Reading a minibinder's interface with a DinB-like protein

A leucine on a short helix, with a proline and two alanines close by, gives this site its character: a nonpolar patch with few long side chains. It belongs to our target, a DinB-like domain-containing protein from unclassified Acidobacteriota.

Here is the target sequence, which may be one domain of the protein: MADPTDELNVLREHLERYRGVTLQTLAMVPEEKLAWYPAIAQFSFGQQFFHIAQVEEFYSHGLFDADWDPARLAEPAGRLGREQLQQKLEAARRFTLDRLARLEAARLDAAVTVPNVPVSWPLRSWLWYLVEHEIHHKAQLAVYLRQIGLTPPFFAFVLPPGVRPDLR

And here is our starting design, an 82-residue minibinder: SEDDTPEEQEEARRKLKKKFELIEFMVEEVNRFVPEDKQKEALKKYKEARRILAGGGLTTKEKVERLKKILMYLIMWVIFQQ

A model of the two together, with the target as the first chain:
């Protein structure tokens, strides 16, 4: 697909669908398990969700507004509850989608260097990284869910709202 | 630059204090989440941050920029290795 407007639409659709699965996953975690972690030196459930939002905020403010503030990445998660984690995830995505909606498609080819990474890639590569990073942590969360005896949401295919696989 | 207003100078000092506090926090995070060999590197970075904070010959804004680099280094080991 060589049409940048189509690429932006597909990117937006993936961002919305993957965040939907992340929020479904958050809704499945019992409130008392948000502080649970699989082993010493690993993030808890709550820290995982906070980290997903935190990294998105850092990259979105940097990529769209040139506001590369590392303090965003050093914010302590604390013991946030499900509602607060959901609000943080939704706010981060709302900012990203608002900026994406204003992005001129020609900007996707612009060369961008982010802090402390010695590469210059097109803006599109960094925007697709937001999708990749969320998928990475959803996979870790799926393992966490299995470890506490729960079945992860179906995510082999990102499905539209209201569509579910026939797993009978 | 010492052409800054008193208000600009105070803001720079506030930013410097905040950056150092974040470095302290991130060193704790390295000690929690990162292998021991990187913990030694984090201690070296912490000592470097202390020297910059205490040192003469740099403006407050220059100190802020140097601490920002140290902070990003620590962040890379905790946040982007998960």
């Amino acid at each position: 697909m060589a049409d940048p407007t189509d690429e932006l639409n597909v990117l937006r659709e993936h961002l919305e669908r993957y965040r939907g699965v992340t929020l479904q996953t958050l809704a499945m975690v019992p409130e008392e398990k948000l502080a649970w972690y699989p082993a010493i030196a690993q993030f808890s459930f709550g820290q995982q969700f906070f980290h997903i939002a935190q990294v998105e905020e850092f990259y979105s403010h940097g990529l769209f507004d040139a506001d590369w503030d590392p303090a965003r990445l050093a914010e302590p998660a604390g013991r946030l509850g499900r509602e607060q984690l959901q609000q943080k995830l939704e706010a981060a995505r709302r900012f990203t989608l608002d900026r994406l909606a204003r992005l001129e498609a020609a900007r996707l080819d612009a060369a961008v260097t982010v802090p402390n990474v010695p590469v210059s890639w097109p803006l599109r590569s960094w925007l697709w990284y937001l999708v990749e990073h969320e998928i990475h942590h959803k996979a870790q969360l799926a393992v966490y869910l299995r470890q506490i005896g729960l079945t992860p949401p179906f995510f082999a295919f990102v499905l539209p709202p209201g569509v579910r696989p026939d797993l009978r | 630059s010492e052409d800054d207003t008193p208000e600009e100078q105070e803001e720079a000092r506030r930013k410097l204090k905040k950056k150092f506090e974040l470095i302290e926090f991130m060193v704790e995070e390295v000690n929690r989440f990162v292998p021991e060999d990187k913990q030694k590197e984090a201690l070296k970075k912490y000592k470097e941050a202390r020297r910059i904070l205490a040192g003469g010959g740099l403006t407050t804004k220059e100190k802020v920029e140097r601490l920002k680099k140290i902070l990003m280094y620590l962040i890379m080991w905790v946040i982007f290795q998960q």

Every structure and every effect of a sequence change that I describe is computed rather than measured.

That leucine is the target's Leu73, and its neighbours are Pro70, Ala71 and Ala74. The binder lays its first and third helices across them, while its Phe33 and terminal Gln82 reach a target loop around Phe43. We compare each mutant with the best design so far, which I call the template.

We begin with Y73T, in the binder's third helix, where Tyr73 only grazes the target's Asn116. My read is a probable gain in predicted affinity. Threonine also just brushes Asn116, but the binder's Met72 now meets target Leu73, and its Val78 and Gln82 engage the Phe43 loop further, while its Phe80 loses some packing. Removing the large ring may let the helix settle differently. This mutant becomes the template.

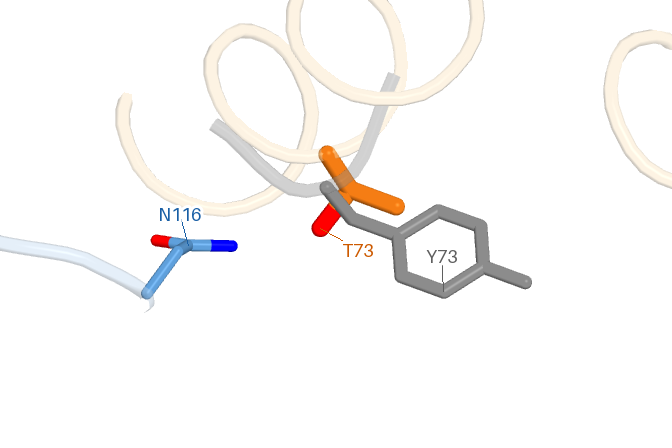
The Y73T edit beside target Asn116, with the old side chain in gray, the new one in orange and the target in blue. Dashes in these pictures mark polar contacts in a single prediction; the text counts only contacts that most of the models share.

Next is F25E, in the first helix, where Phe25 rests against the target's Ala74 and Pro76. Swapped into the template, it is predicted to impair binding severely. Glutamate hardly reaches either residue. A charged group is presumably a poor substitute for a ring covering nonpolar surface.

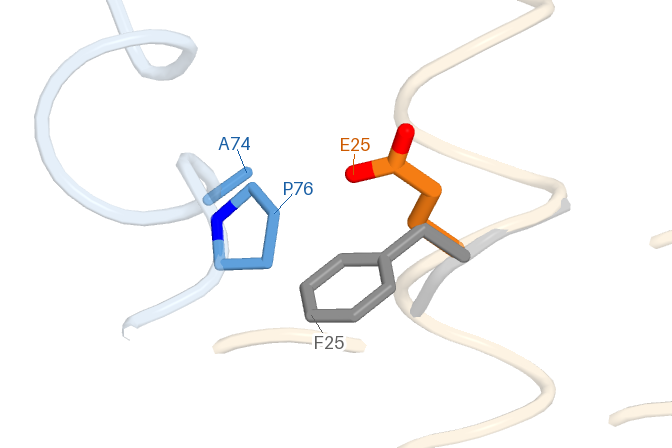
F25E, with the target's Ala74 and Pro76.

Now take F25W+F33L+Q82A. Phe25 covers the target's Ala74 and Pro76, Phe33 lies along its loop from Ala41 to Phe43, and Gln82 hydrogen-bonds to that loop and, through its own backbone, to target His136 and Gln140. The predicted effect on binding is a large reduction. No reliable arrangement of the complex emerges, and I cannot single out an edit.

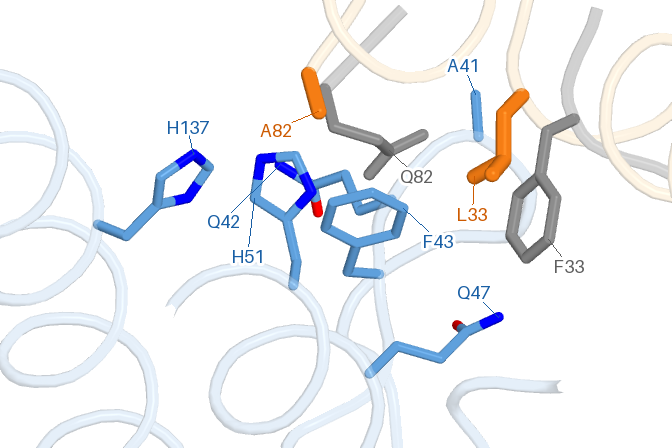
Q82A and F33L, with target residues including Ala41, Gln42, Phe43 and His51.

In F25Y+I75A+I79V, the same Phe25 changes along with two third-helix residues: Ile75, which touches the target's Pro70, Leu73 and Ala74, and Ile79, which touches its His51. Here I read a likely gain in modelled affinity. Tyr25 keeps the ring's contacts, Ala75 sits against target Leu73, and Val79 meets target Val55 and Leu73. The binder's Arg32 also picks up hydrogen bonds to the target's loop. Smaller side chains may seat the helix more snugly, though the credit belongs to the set. All three edits enter the template.

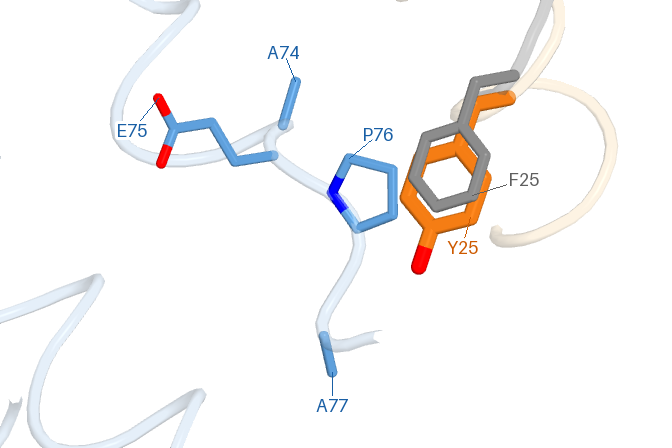
F25Y, with the target's Ala74, Glu75, Pro76 and Ala77.

M26I changes a first-helix methionine that leans on the target's Ala74. Placed in the template, it leaves predicted binding about the same. Isoleucine keeps that contact, and small losses at the binder's Tyr25 and Arg32 seem to cost little. Either nonpolar side chain apparently serves, and we keep methionine.

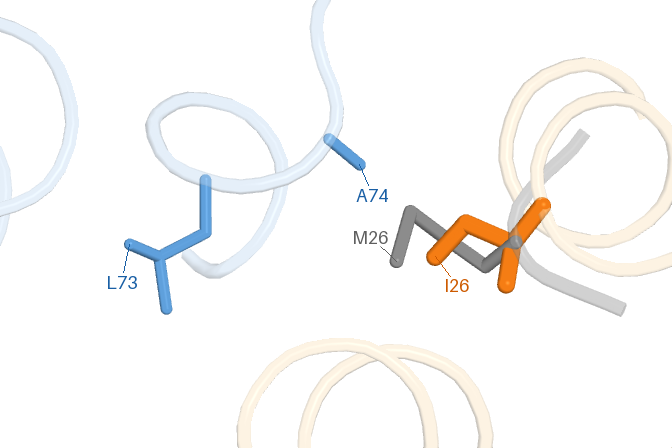
M26I, beside the target's Leu73 and Ala74.

A75P replaces the binder alanine that sits against the target's Leu73. Judged against the template, the computed effect is a steep drop in binding. The binder can no longer be placed with confidence. Proline lacks the backbone hydrogen that a helix needs, so I suspect it distorts the third helix.

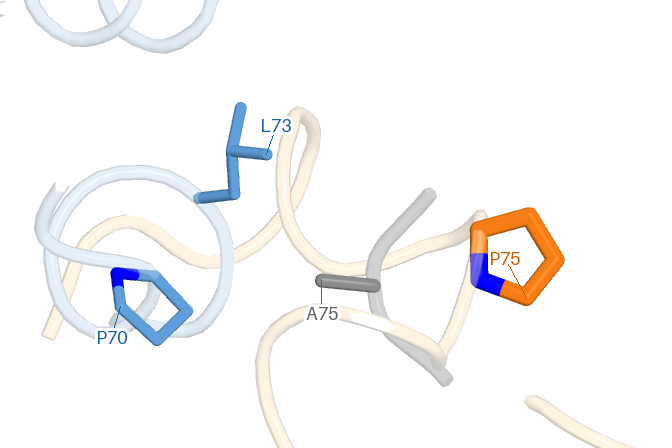
A75P laid onto the template's pose, with target Pro70 and Leu73.

What about R32L? The binder's Arg32 hydrogen-bonds to the backbone of the target's Ile40 and Gln42. My read is probably no real difference in predicted affinity. Leucine gives up those bonds and merely skims target Ala41. Perhaps the bonds gain little over bonding to water. Arginine stays.

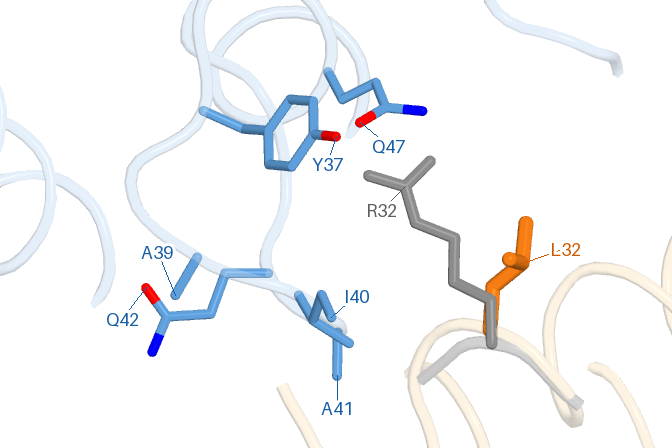
R32L, with target residues including Ile40, Ala41 and Gln42.

R32F+T73L+A75F alters that same arginine, along with Thr73, which in this template hydrogen-bonds to target Asn116, and Ala75, beside target Leu73. Together these edits are predicted to weaken binding sharply. There is no dependable model of the contacts. Crowding from phenylalanine at binder position 75 is plausible, but this mutant cannot separate the causes.

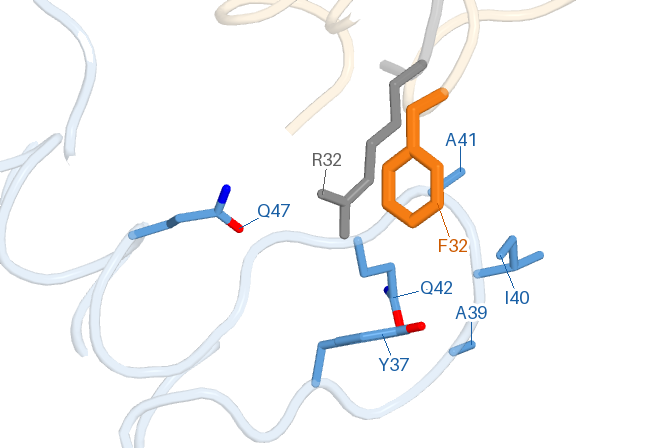
R32F, with the target loop around Ile40, Ala41 and Gln42.

Q82D changes the binder's terminal residue, which lies against the target's Phe43 and bonds through its backbone to target His136 and Gln140. The expected effect on binding is neutral. Aspartate hydrogen-bonds to the target's His51, His133 and His137, but leaves Phe43 and Gln140, and the binder's Val79 loses target Val55. It looks like an even trade, and the template keeps glutamine.

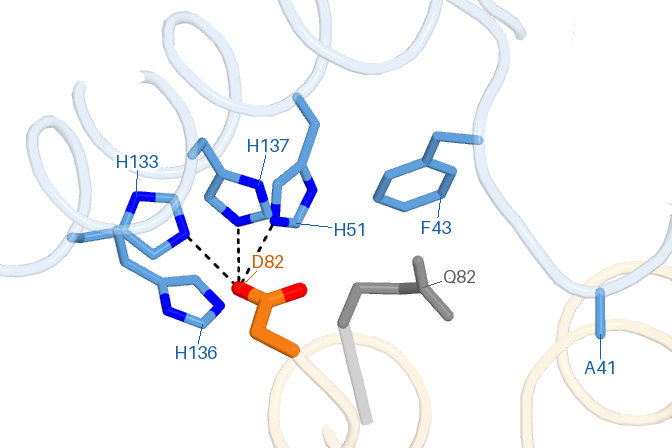
Q82D, with target residues including Phe43, His51, His133, His136 and His137.

Consider M26L+R32K+A75T. The binder's Met26 touches target Ala74, its Arg32 bonds to target Ile40 and Gln42, and its Ala75 meets target Leu73. I read this as a probable large loss in computed affinity. Leu26 retains its partner, Lys32 loses the loop bonds, and Thr75 touches target Ala74 as well as Leu73, while the binder's Tyr25 and Val79 shed contacts. Since positions 26 and 32 tolerate other edits, I suspect threonine's hydroxyl sits poorly on the nonpolar patch, though it is never tested alone.

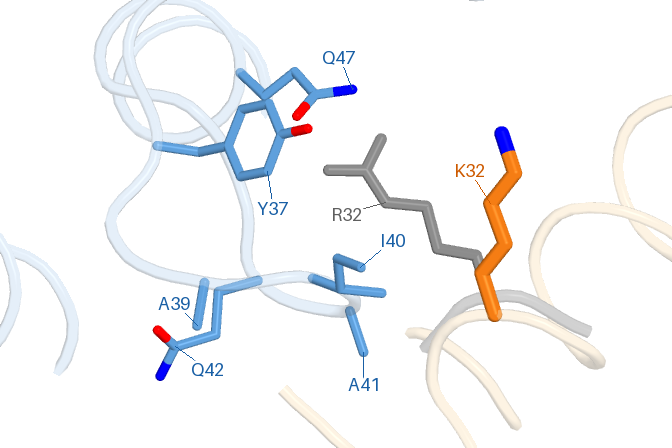
R32K, with the target's Ile40, Ala41, Gln42 and nearby residues.

L22F+L71F+M72W involves binder Leu22, on the target's Ala71 and Ala74; binder Leu71, on its Pro70 and Ala74; and binder Met72, among its Phe58, Trp68, Pro70 and Pro115. Swapped in together, the edits greatly impair modelled binding. No trustworthy bound structure results. These rings may be too bulky for surfaces that already meet.

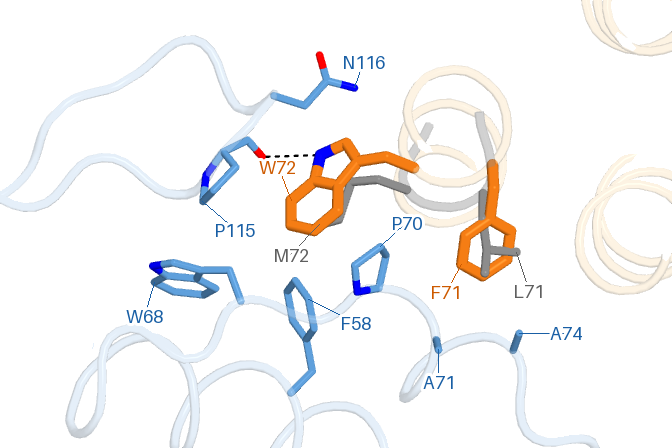
M72W and L71F, with target residues including Phe58, Trp68, Pro70, Ala74 and Pro115.

F33A changes the binder ring that lies along the target's Ala41, Gln42 and Phe43. Its predicted effect, against the template, is neutral. Alanine scarcely reaches Ala41, while the binder's Arg32 gains a hydrogen bond to that residue's backbone. That bond may compensate, or the ring may contribute less than its contacts suggest. Phe33 remains.

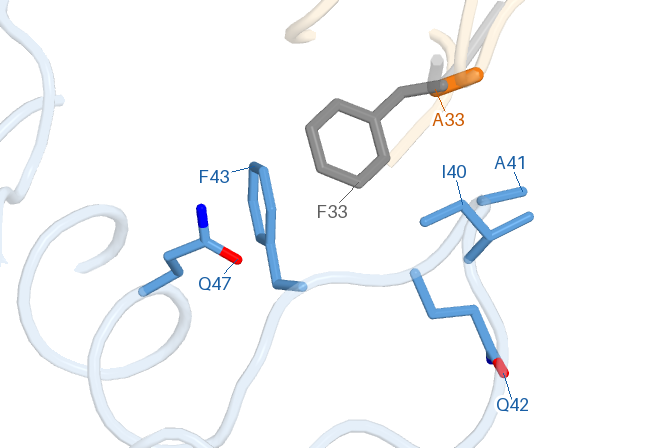
F33A, with the target's Ile40, Ala41, Gln42, Phe43 and Gln47.

F33V+T73Q+M76I changes that ring again, together with Thr73, bonded to target Asn116, and Met76, which touches the target's Phe58, Leu73 and Asn116. My read is a probable loss in predicted affinity. Val33 makes no lasting contact, Gln73 keeps the hydrogen bond, and Ile76 meets target Val117 instead of methionine's partners. Lost packing at binder position 76 could explain it, but the other edits may share the cost.

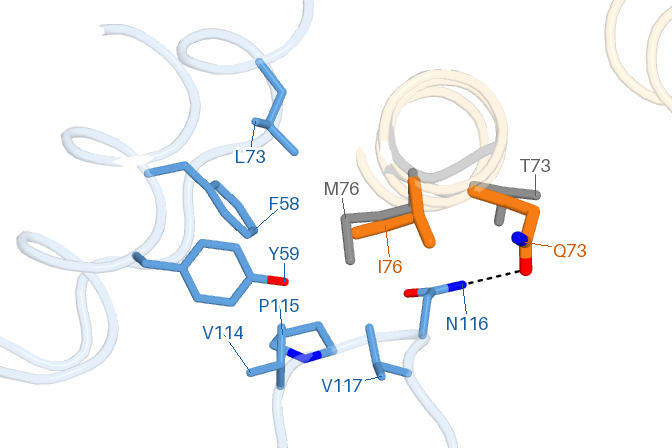
M76I and T73Q, with target residues including Phe58, Leu73, Asn116 and Val117.

In F33H+L71V+Q82F, the outgoing residues are Phe33 and Gln82, both on the target's Phe43 loop, and Leu71, on its Pro70 and Ala74. Introduced into the template, the edits are expected to harm binding badly. His33 trades packing for a hydrogen bond to target Ala41, Val71 reaches only Pro70, and Phe82 keeps target Phe43 and His136 but loses Gln140. The binder's Arg32 and Val79 lose contacts too. Several small losses may be adding up.

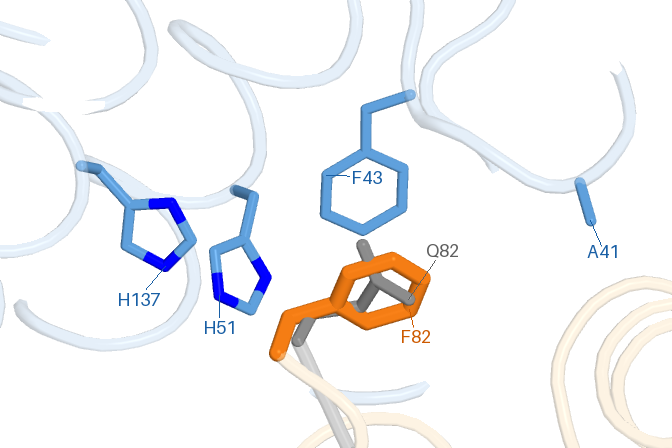
Q82F, with the target's Ala41, Phe43, His51 and His137.

K19Y changes a first-helix lysine that, in this template, makes only glancing contact with the target's Asp69. The computed effect on binding is an improvement. Tyrosine hydrogen-bonds to Asp69, although the binder's Tyr25 slips off target Ala74. A rigid ring may present its donor more steadily than flexible lysine does. We carry K19Y into the template.

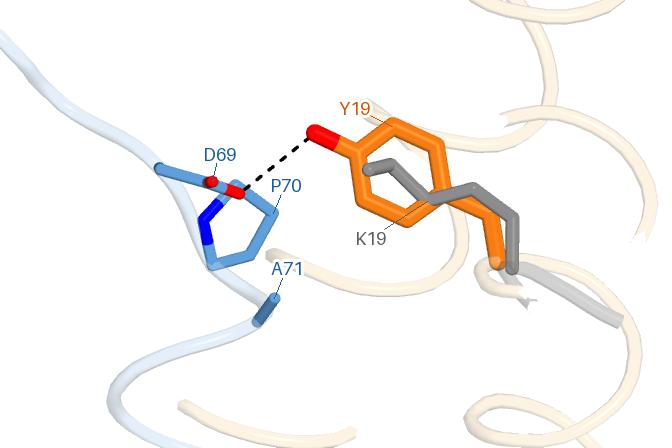
K19Y, with the target's Asp69, Pro70 and Ala71.

F33L+L71F+T73N revisits binder Phe33 on the target's Phe43 loop, Leu71 on its Pro70 and Ala74, and Thr73 at its Asn116. I read a likely large loss in predicted affinity. Each new residue keeps the old partners, and only scattered contacts shift elsewhere, so the contacts do not explain this result.

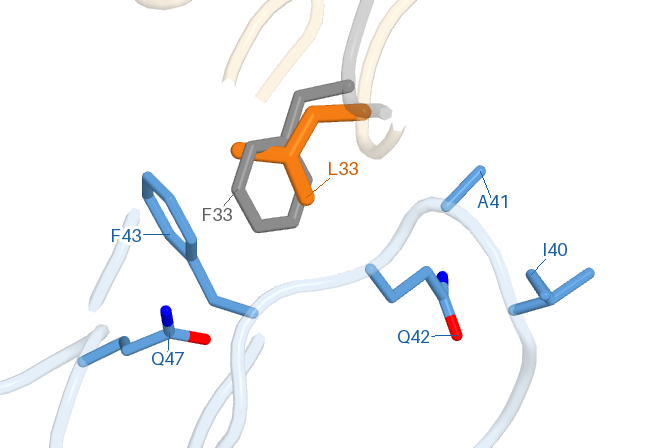
F33L, with target residues including Ala41, Gln42 and Phe43.

The best design overall therefore carries K19Y+F25Y+Y73T+I75A+I79V. It is predicted to bind far better than the start, with a confidently modelled interface.

Its sequence is: SEDDTPEEQEEARRKLKKYFELIEYMVEEVNRFVPEDKQKEALKKYKEARRILAGGGLTTKEKVERLKKILMTLAMWVVFQQ

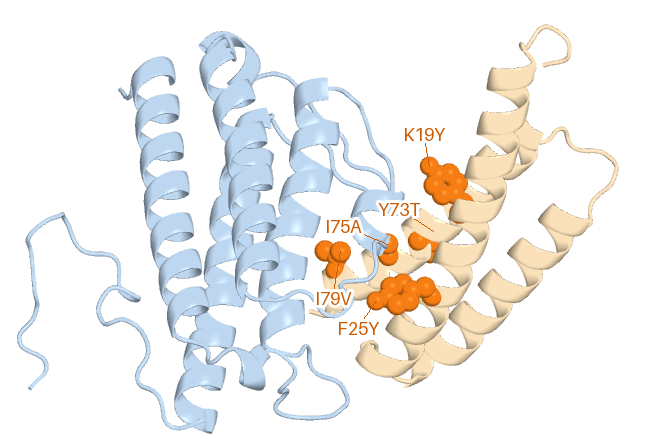
The whole final complex, with the target in pale blue, the binder in pale orange and the side chains that differ from the start as orange spheres.

So what does this target want? The predictions favor nonpolar packing around its Pro70, Leu73 and Ala74, supplied by the binder's Leu22, Met26, Leu71, Met72 and Met76. They favor phenylalanine or tyrosine at binder position 25 over target Pro76, and the binder's small Ala75 and Val79, which come as a set with Tyr25. At the edges, they prefer tyrosine to lysine at binder position 19, facing target Asp69, and threonine to tyrosine at 73, beside target Asn116. Binder positions 26, 32, 33 and 82 each tolerate the edit tried there on its own.

The predictions argue against glutamate at binder position 25 and proline at 75. More tentatively, because these edits come only in combinations, they discourage threonine or phenylalanine at 75, added aromatic bulk at 22 and 72, and replacing the binder's Leu71 or Met76.